Scientist: A tryptophan sits on a helix in this site, in a Ryanodine receptor Ryr domain-containing protein from a Desulfobacterales bacterium. We have a 72-residue minibinder against it.

The target is MEISEHKIELLASKVHDAWWDEKFQQGFHAPLSCPAGEGTKFEKRCDQCHTDMYPYNELPDNIKEYDRTTVRAVLNALFS

The starting binder is MEEFETPRELFRRILRELIEVAKEYRDVIDIDDLVILVALFARLADESRGVSEEEGERYVQRLKERAEEALQ

Predicted structure:
Amino acid sequence: MEISEHKIELLASKVHDAWWDEKFQQGFHAPLSCPAGEGTKFEKRCDQCHTDMYPYNELPDNIKEYDRTTVRAVLNALFS
Amino acid sequence: MEEFETPRELFRRILRELIEVAKEYRDVIDIDDLVILVALFARLADESRGVSEEEGERYVQRLKERAEEALQ
Repeated sequence: MEISEHKIELLASKVHDAWWDEKFQQGFHAPLSCPAGEGTKFEKRCDQCHTDMYPYNELPDNIKEYDRTTVRAVLNALFS
Repeated sequence: MEEFETPRELFRRILRELIEVAKEYRDVIDIDDLVILVALFARLADESRGVSEEEGERYVQRLKERAEEALQ
């Protein structure tokens, strides 16, 4: 199966959104949304802060690349 | 001799099982949904540095449930 880089990026963003929803259901939040008090975007204020709980397009490229690499690996496993 | 399975060994076994089940339903379930579910499990399990057998079985069951929904 041949998948364009645009499709890989779209799937990676959807995986991130699903992961975000799962972490939210587990009671996690972004540092900027921490009820324990205001923090910086990347400073954990409590045990339930997760620094990746932001929109996909706001993530550092190395975090986006992690998700893209995972998507590629899964596609290869399913269709190779 | 082999008395237990490390968390990483358990993760790999369950991931393999999840992929095998996904292959069974790849012509029934939308490819985007298959990829998202398997990749979601991999990301969640990797962050926790492992997975319990119970957690892994939940993801396999979720995949089967989505397949049943798709067949209706």

Colleague: That is the target's Trp19, which the binder's second helix crosses. Every structure and binding effect here is computed, not measured.

Scientist: Does R26N+E47H raise binding?

Colleague: No, predicted binding drops sharply. The binder's Arg26 hydrogen-bonds to the target's Leu78 backbone, and its Glu47 to Trp19. The variant has no reliable pose, perhaps because both ends of the interface are disturbed.

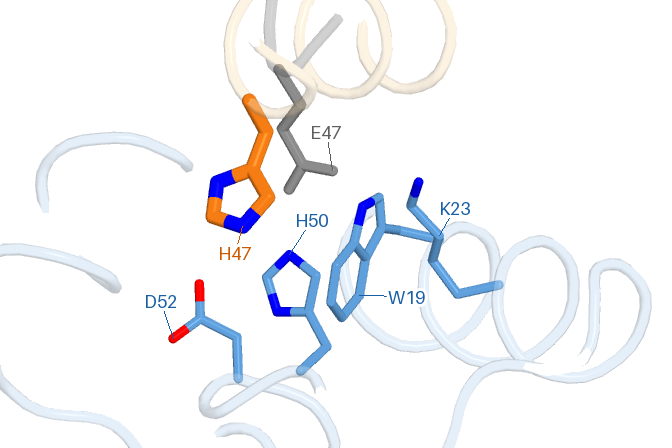
E47H near target Trp19 and His50, with the old side chain gray, the new orange and target residues blue. Each close-up shows one of several predicted models, with close polar atoms joined by dashes; some don't hold up in repeat predictions, and the text doesn't count them.

Scientist: Imagine the parent, our best design so far, with A22I+V38Y+R43P. How would affinity compare?

Colleague: Predicted affinity is far lower, with no trustworthy pose. The binder's Arg43 pairs with the target's Asp52 and Asp67. Proline removes that charge and tends to break helices, though the bulkier replacements may also contribute.

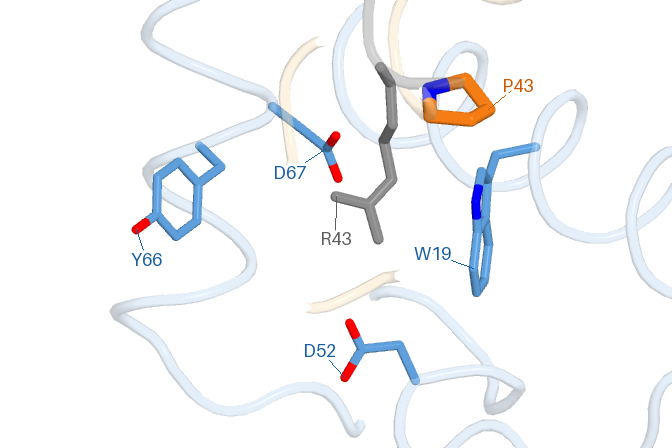
R43P beside target Trp19, Asp52, Tyr66 and Asp67.

Scientist: How does V38R+E47L+R62E alter the interaction?

Colleague: It is greatly diminished in the model, and the placement is uncertain. The replacements put charge where the target's Val74 meets a valine, remove the hydrogen-bond partner of Trp19, and reverse the charge facing Glu22. Any could hurt.

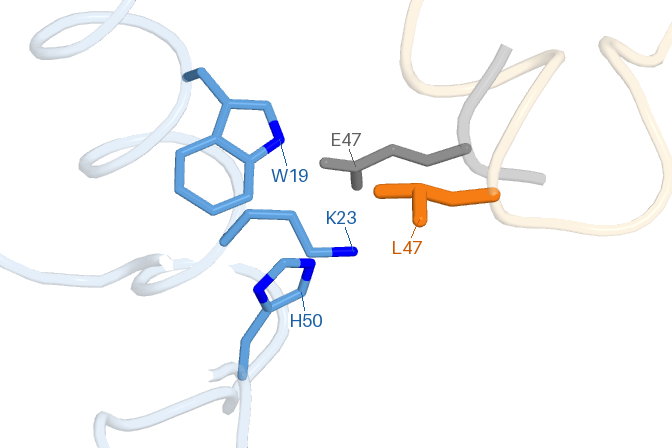
E47L, laid onto the parent's pose, near target Trp19, Lys23 and His50.

Scientist: Does D32E+A42L+Y59T help?

Colleague: No, it lowers predicted binding. The binder's longer Glu32 reaches the target's Lys14 as well as Lys7, Leu42 meets Thr70, and Thr59 bonds to Gln26. But the binder's Lys23 loses its bond to the target's Ala77 backbone. Extra contacts don't guarantee improvement.

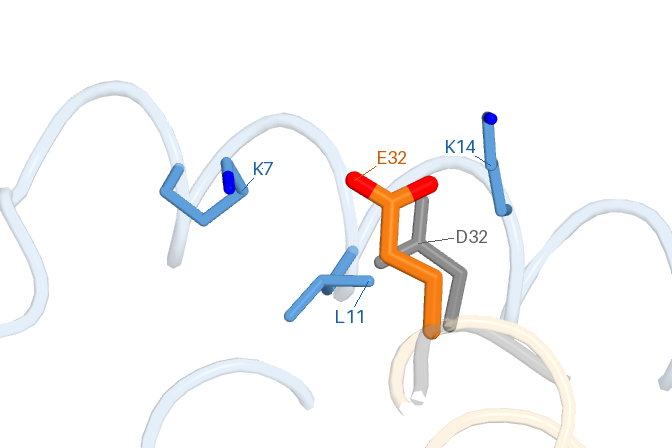
D32E with target Lys7, Leu11 and Lys14.

Scientist: How would affinity compare with K23R+V38I?

Colleague: It is predicted to be higher, so this becomes the parent. The binder's Arg23 hydrogen-bonds to the target's backbone at Leu78 as well as Ala77, and Ile38 keeps the contact with Val74. Arginine's forked tip plausibly suits carbonyls at a helix end, but neither replacement is tested alone.

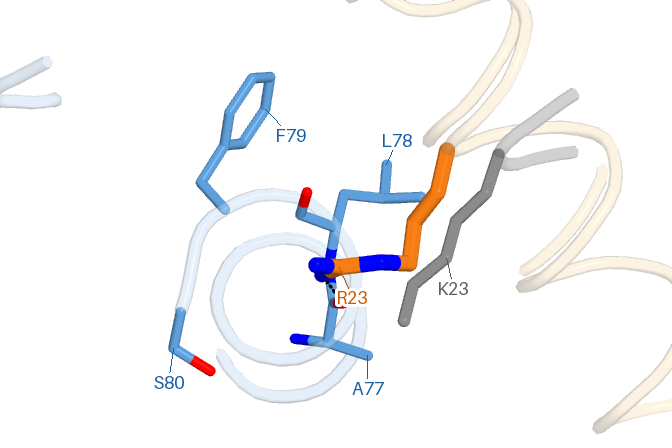
K23R beside target Ala77, Leu78, Phe79 and Ser80.

Scientist: What does V28I+R43K+Q61A do to the interaction?

Colleague: It leaves the predicted interaction essentially unaltered, and the parent stays. The binder's Lys43 keeps the target's Trp19 and Asp67 but lets go of Asp52 and Tyr66, suggesting those contacts are dispensable. The other positions lie off the interface.

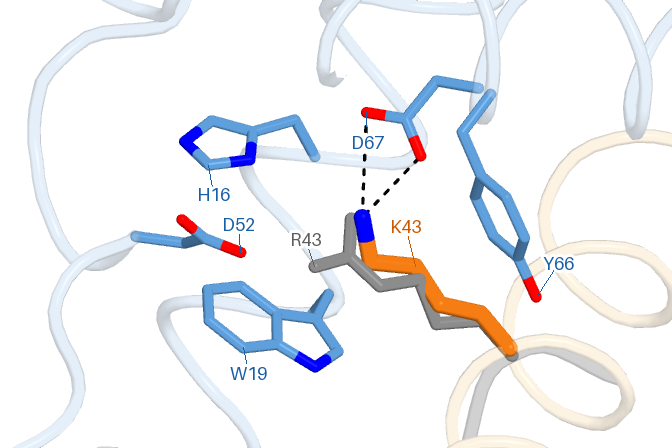
R43K among target Trp19, Asp52, Tyr66 and Asp67.

Scientist: Does I19E+I38T+E47Q strengthen binding?

Colleague: No, predicted binding is much weaker. The binder's Gln47 leaves the target's Trp19 and Lys23 for Tyr66. Glu19 only grazes Ala77, where isoleucine nestled, and although Thr38 still meets Val74, the binder's arginines lose bonds to the Ala77 and Leu78 backbone. Polar groups probably suit that greasy patch poorly.

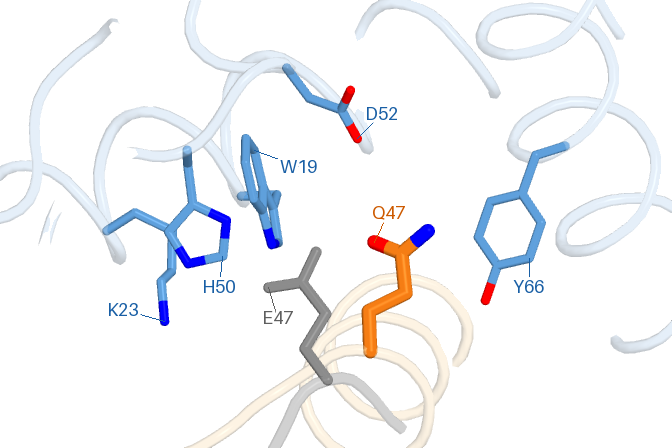
E47Q near target Trp19, Lys23, His50 and Tyr66.

Scientist: Suppose the parent carries I31L+D32W+A39T. How does affinity compare?

Colleague: Far lower, by prediction. The binder's Trp32 gains the target's Ile3 but forfeits the Lys7 salt bridge, and Leu31 loses Leu75. Thr39 reaches Thr70 and Val71, while the binder's Val35 loses Val71 and Val74. Added bulk may unseat the helix.

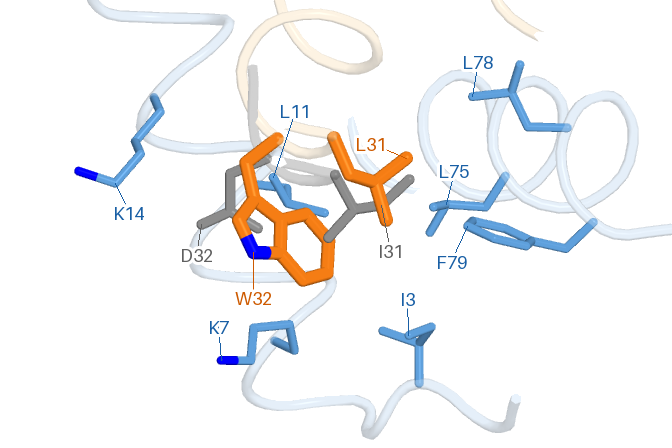
D32W and I31L near target Lys7, Leu11, Leu75 and Phe79.

Scientist: How does R23M+V35A+E47R affect the interaction?

Colleague: It is severely diminished in the model, with no dependable pose. The binder's Met23 cannot make arginine's hydrogen bonds, alanine offers less to the target's Val71, Val74 and Leu75, and Arg47 would put positive charge near the target's Lys23. The causes can't be separated.

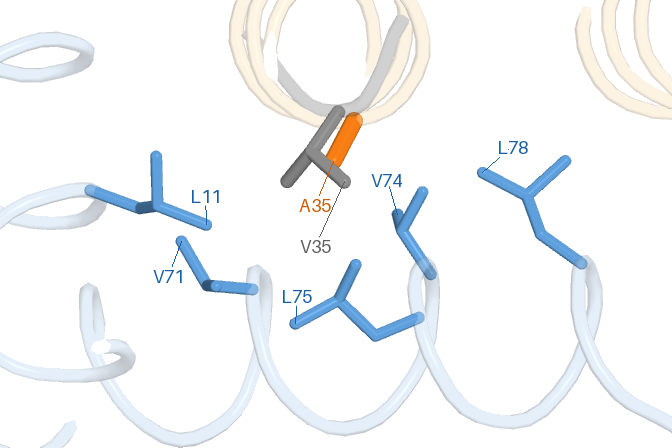
V35A facing target Val71, Val74 and Leu75.

Scientist: Does I38F+A42Q+E47A improve binding?

Colleague: No, predicted binding falls steeply and the pose is unresolved. Alanine cannot replace glutamate's bonds to the target's Trp19 and Lys23, while the larger side chains may crowd Val74 and Thr70.

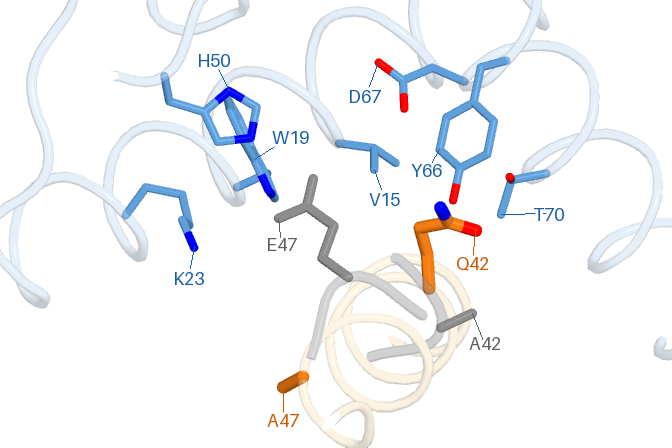
E47A and A42Q, laid onto the parent's pose, near target Trp19, Lys23 and Thr70.

Scientist: Picture the parent with L40T+R43K+D46A. Where does affinity land?

Colleague: Higher, the model predicts, and all three replacements carry forward. The binder's smaller Thr40 still lies against the target's Ala18 and Trp19, and Lys43 contacts Trp19, Tyr66 and Asp67. Ala46 gives up a hydrogen bond to Tyr66, while the binder's Tyr59 gains one to Glu22. R43K appeared earlier without a gain, so its neighbors may be what matters.

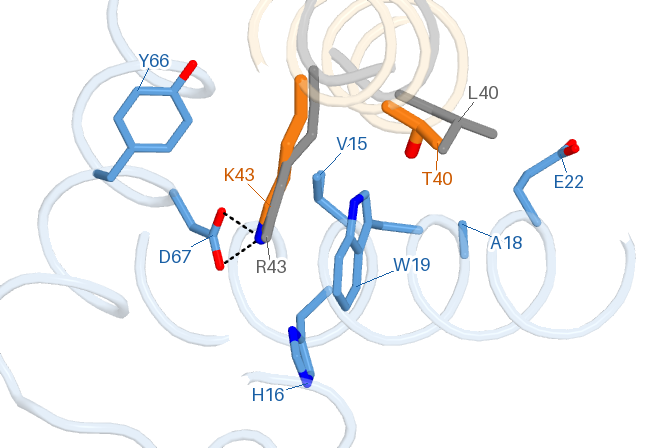
R43K and L40T around target Ala18, Trp19, Tyr66 and Asp67.

Scientist: What happens to the interaction with Y25H+Y59F+K64E?

Colleague: It is predicted to weaken greatly. Without a hydroxyl, the binder's Phe59 loses the bond to the target's Glu22. The binder's Arg58 also leaves Glu22, Glu47 loses its bond to His50, and Val35 leaves Val71. The other replacements make no lasting target contact, so any effect is probably indirect.

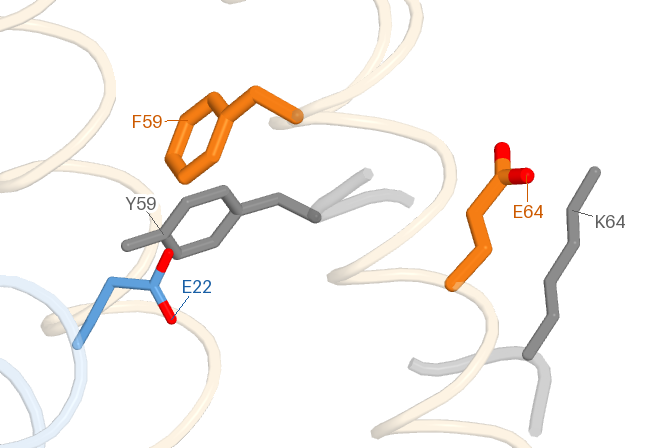
Y59F and K64E with target Glu22, the parent laid onto the variant's pose.

Scientist: Does P7L+A22G+A67V raise binding?

Colleague: It doesn't; predicted binding drops. The binder's Gly22, like alanine, only brushes the target's Leu78, and the others lie off the interface. The binder's Leu34 and Ile38 gain Leu78, but Val35 loses Val71 and Glu47 its His50 bond. The replaced residues' own contacts don't explain this.

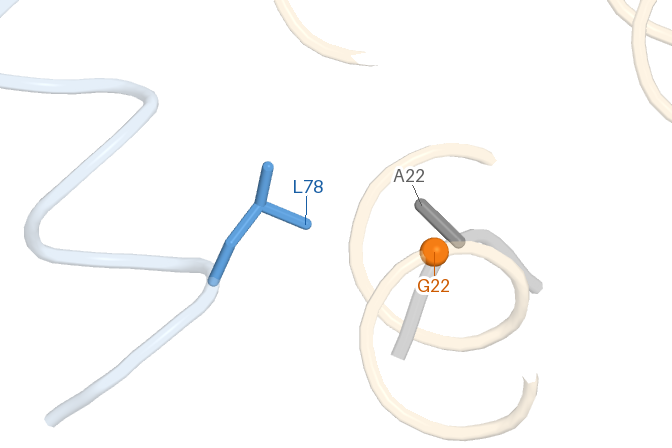
A22G beside target Leu78.

Scientist: And how would affinity compare with A22G+G56A+Y59F?

Colleague: Predicted affinity is higher, making this the parent. The binder's Phe59 now rests against the target's Glu22, and Ile38 gains Leu78. Ala56 doesn't contact the target but may steady its own helix. Both A22G and Y59F appeared in weaker variants, so context seems to matter.

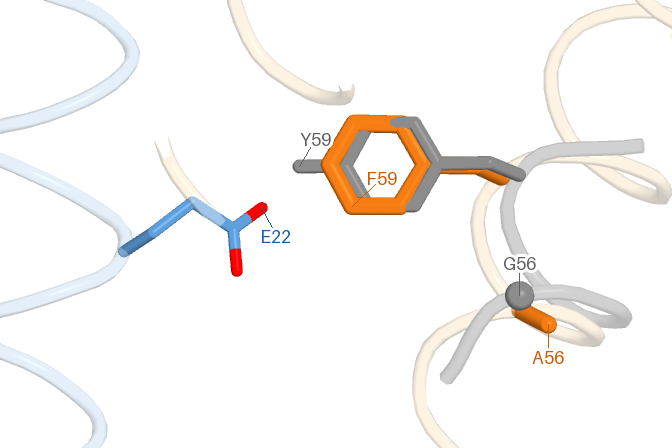
Y59F and G56A with target Glu22.

Scientist: How does L37G+Q61A change the interaction?

Colleague: It is greatly diminished in the model. Neither position holds a target contact, yet the binder's Phe59 comes away from the target's Glu22. Q61A was tolerated earlier, so I suspect glycine destabilizes the main binding helix.

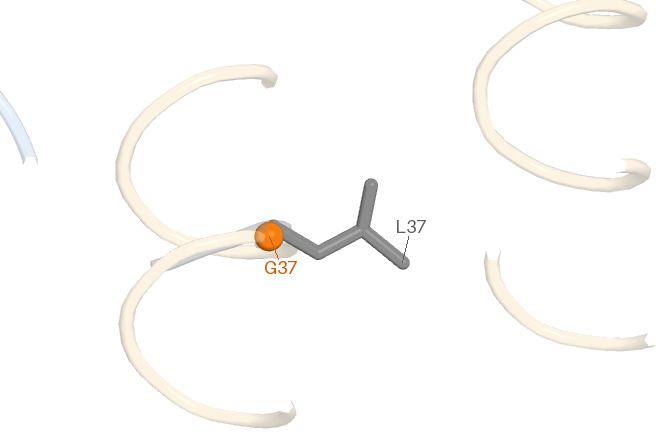
L37G, with no target residue close enough to draw.

Scientist: Does L37G+K64E+A67V increase binding?

Colleague: No, predicted binding is far lower. None contacts the target, but the binder's Glu47 loses the target's Lys23 and nears the like-charged Asp52, while Arg58 loses Glu22. Glycine is again a suspect, though both its companions also appeared in weaker variants.

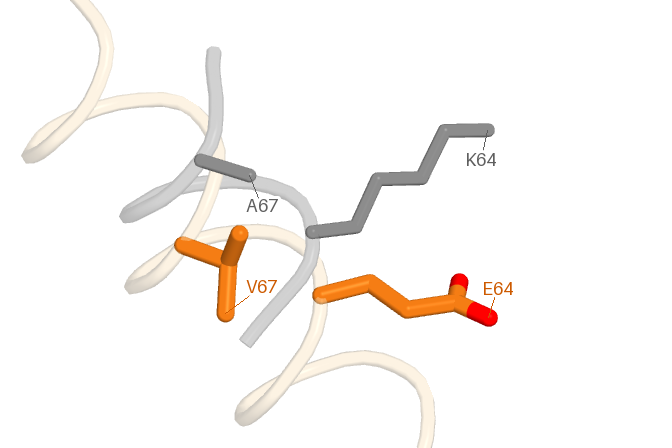
A67V and K64E, the parent laid onto the variant's pose, with no target residue nearby.

Scientist: Which design is best overall?

Colleague: The one combining A22G+K23R+V38I+L40T+R43K+D46A+G56A+Y59F. It is predicted to bind far better than the start, with a confidently modelled interface.

Its sequence is MEEFETPRELFRRILRELIEVGREYRDVIDIDDLVILIATFAKLAAESRGVSEEEAERFVQRLKERAEEALQ

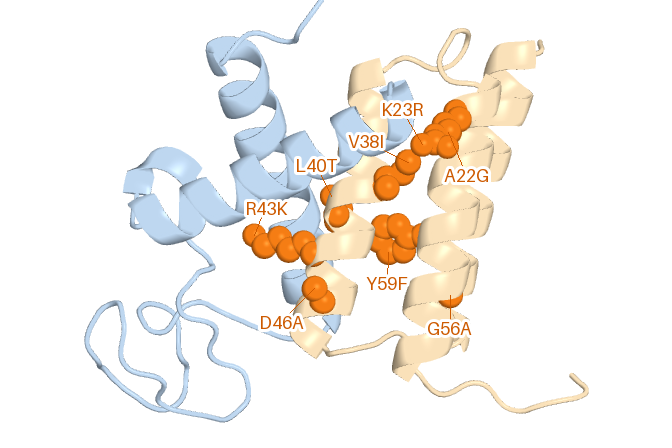
The final complex, target pale blue and binder pale orange, with side chains that differ from the start as orange spheres.

Scientist: So what does this target want from a binder?

Colleague: The predictions favor modest hydrophobic side chains at binder positions 19, 31, 35, 36, 38 and 39, covering the target's Leu11, Val15 and the stretch from Val71 to Phe79. The binder's Arg23 and Arg26 bond to the backbone at that helix's end, and its Asp32 pairs with the target's Lys7.

Around the target's Trp19, they favor the binder's Thr40 and Leu44, a positive residue at 43 reaching Asp67, and Glu47 bonding to Trp19, His50 and the target's Lys23. Every variant replacing Glu47 fares far worse, though always alongside other replacements. The binder's Arg58, Phe59 and Arg62 surround the target's Glu22.

With the same caveat, the predictions argue against proline or glycine in the main binding helix, aromatic bulk at binder positions 32 or 38, charge against the hydrophobic patch, and reversing paired charges.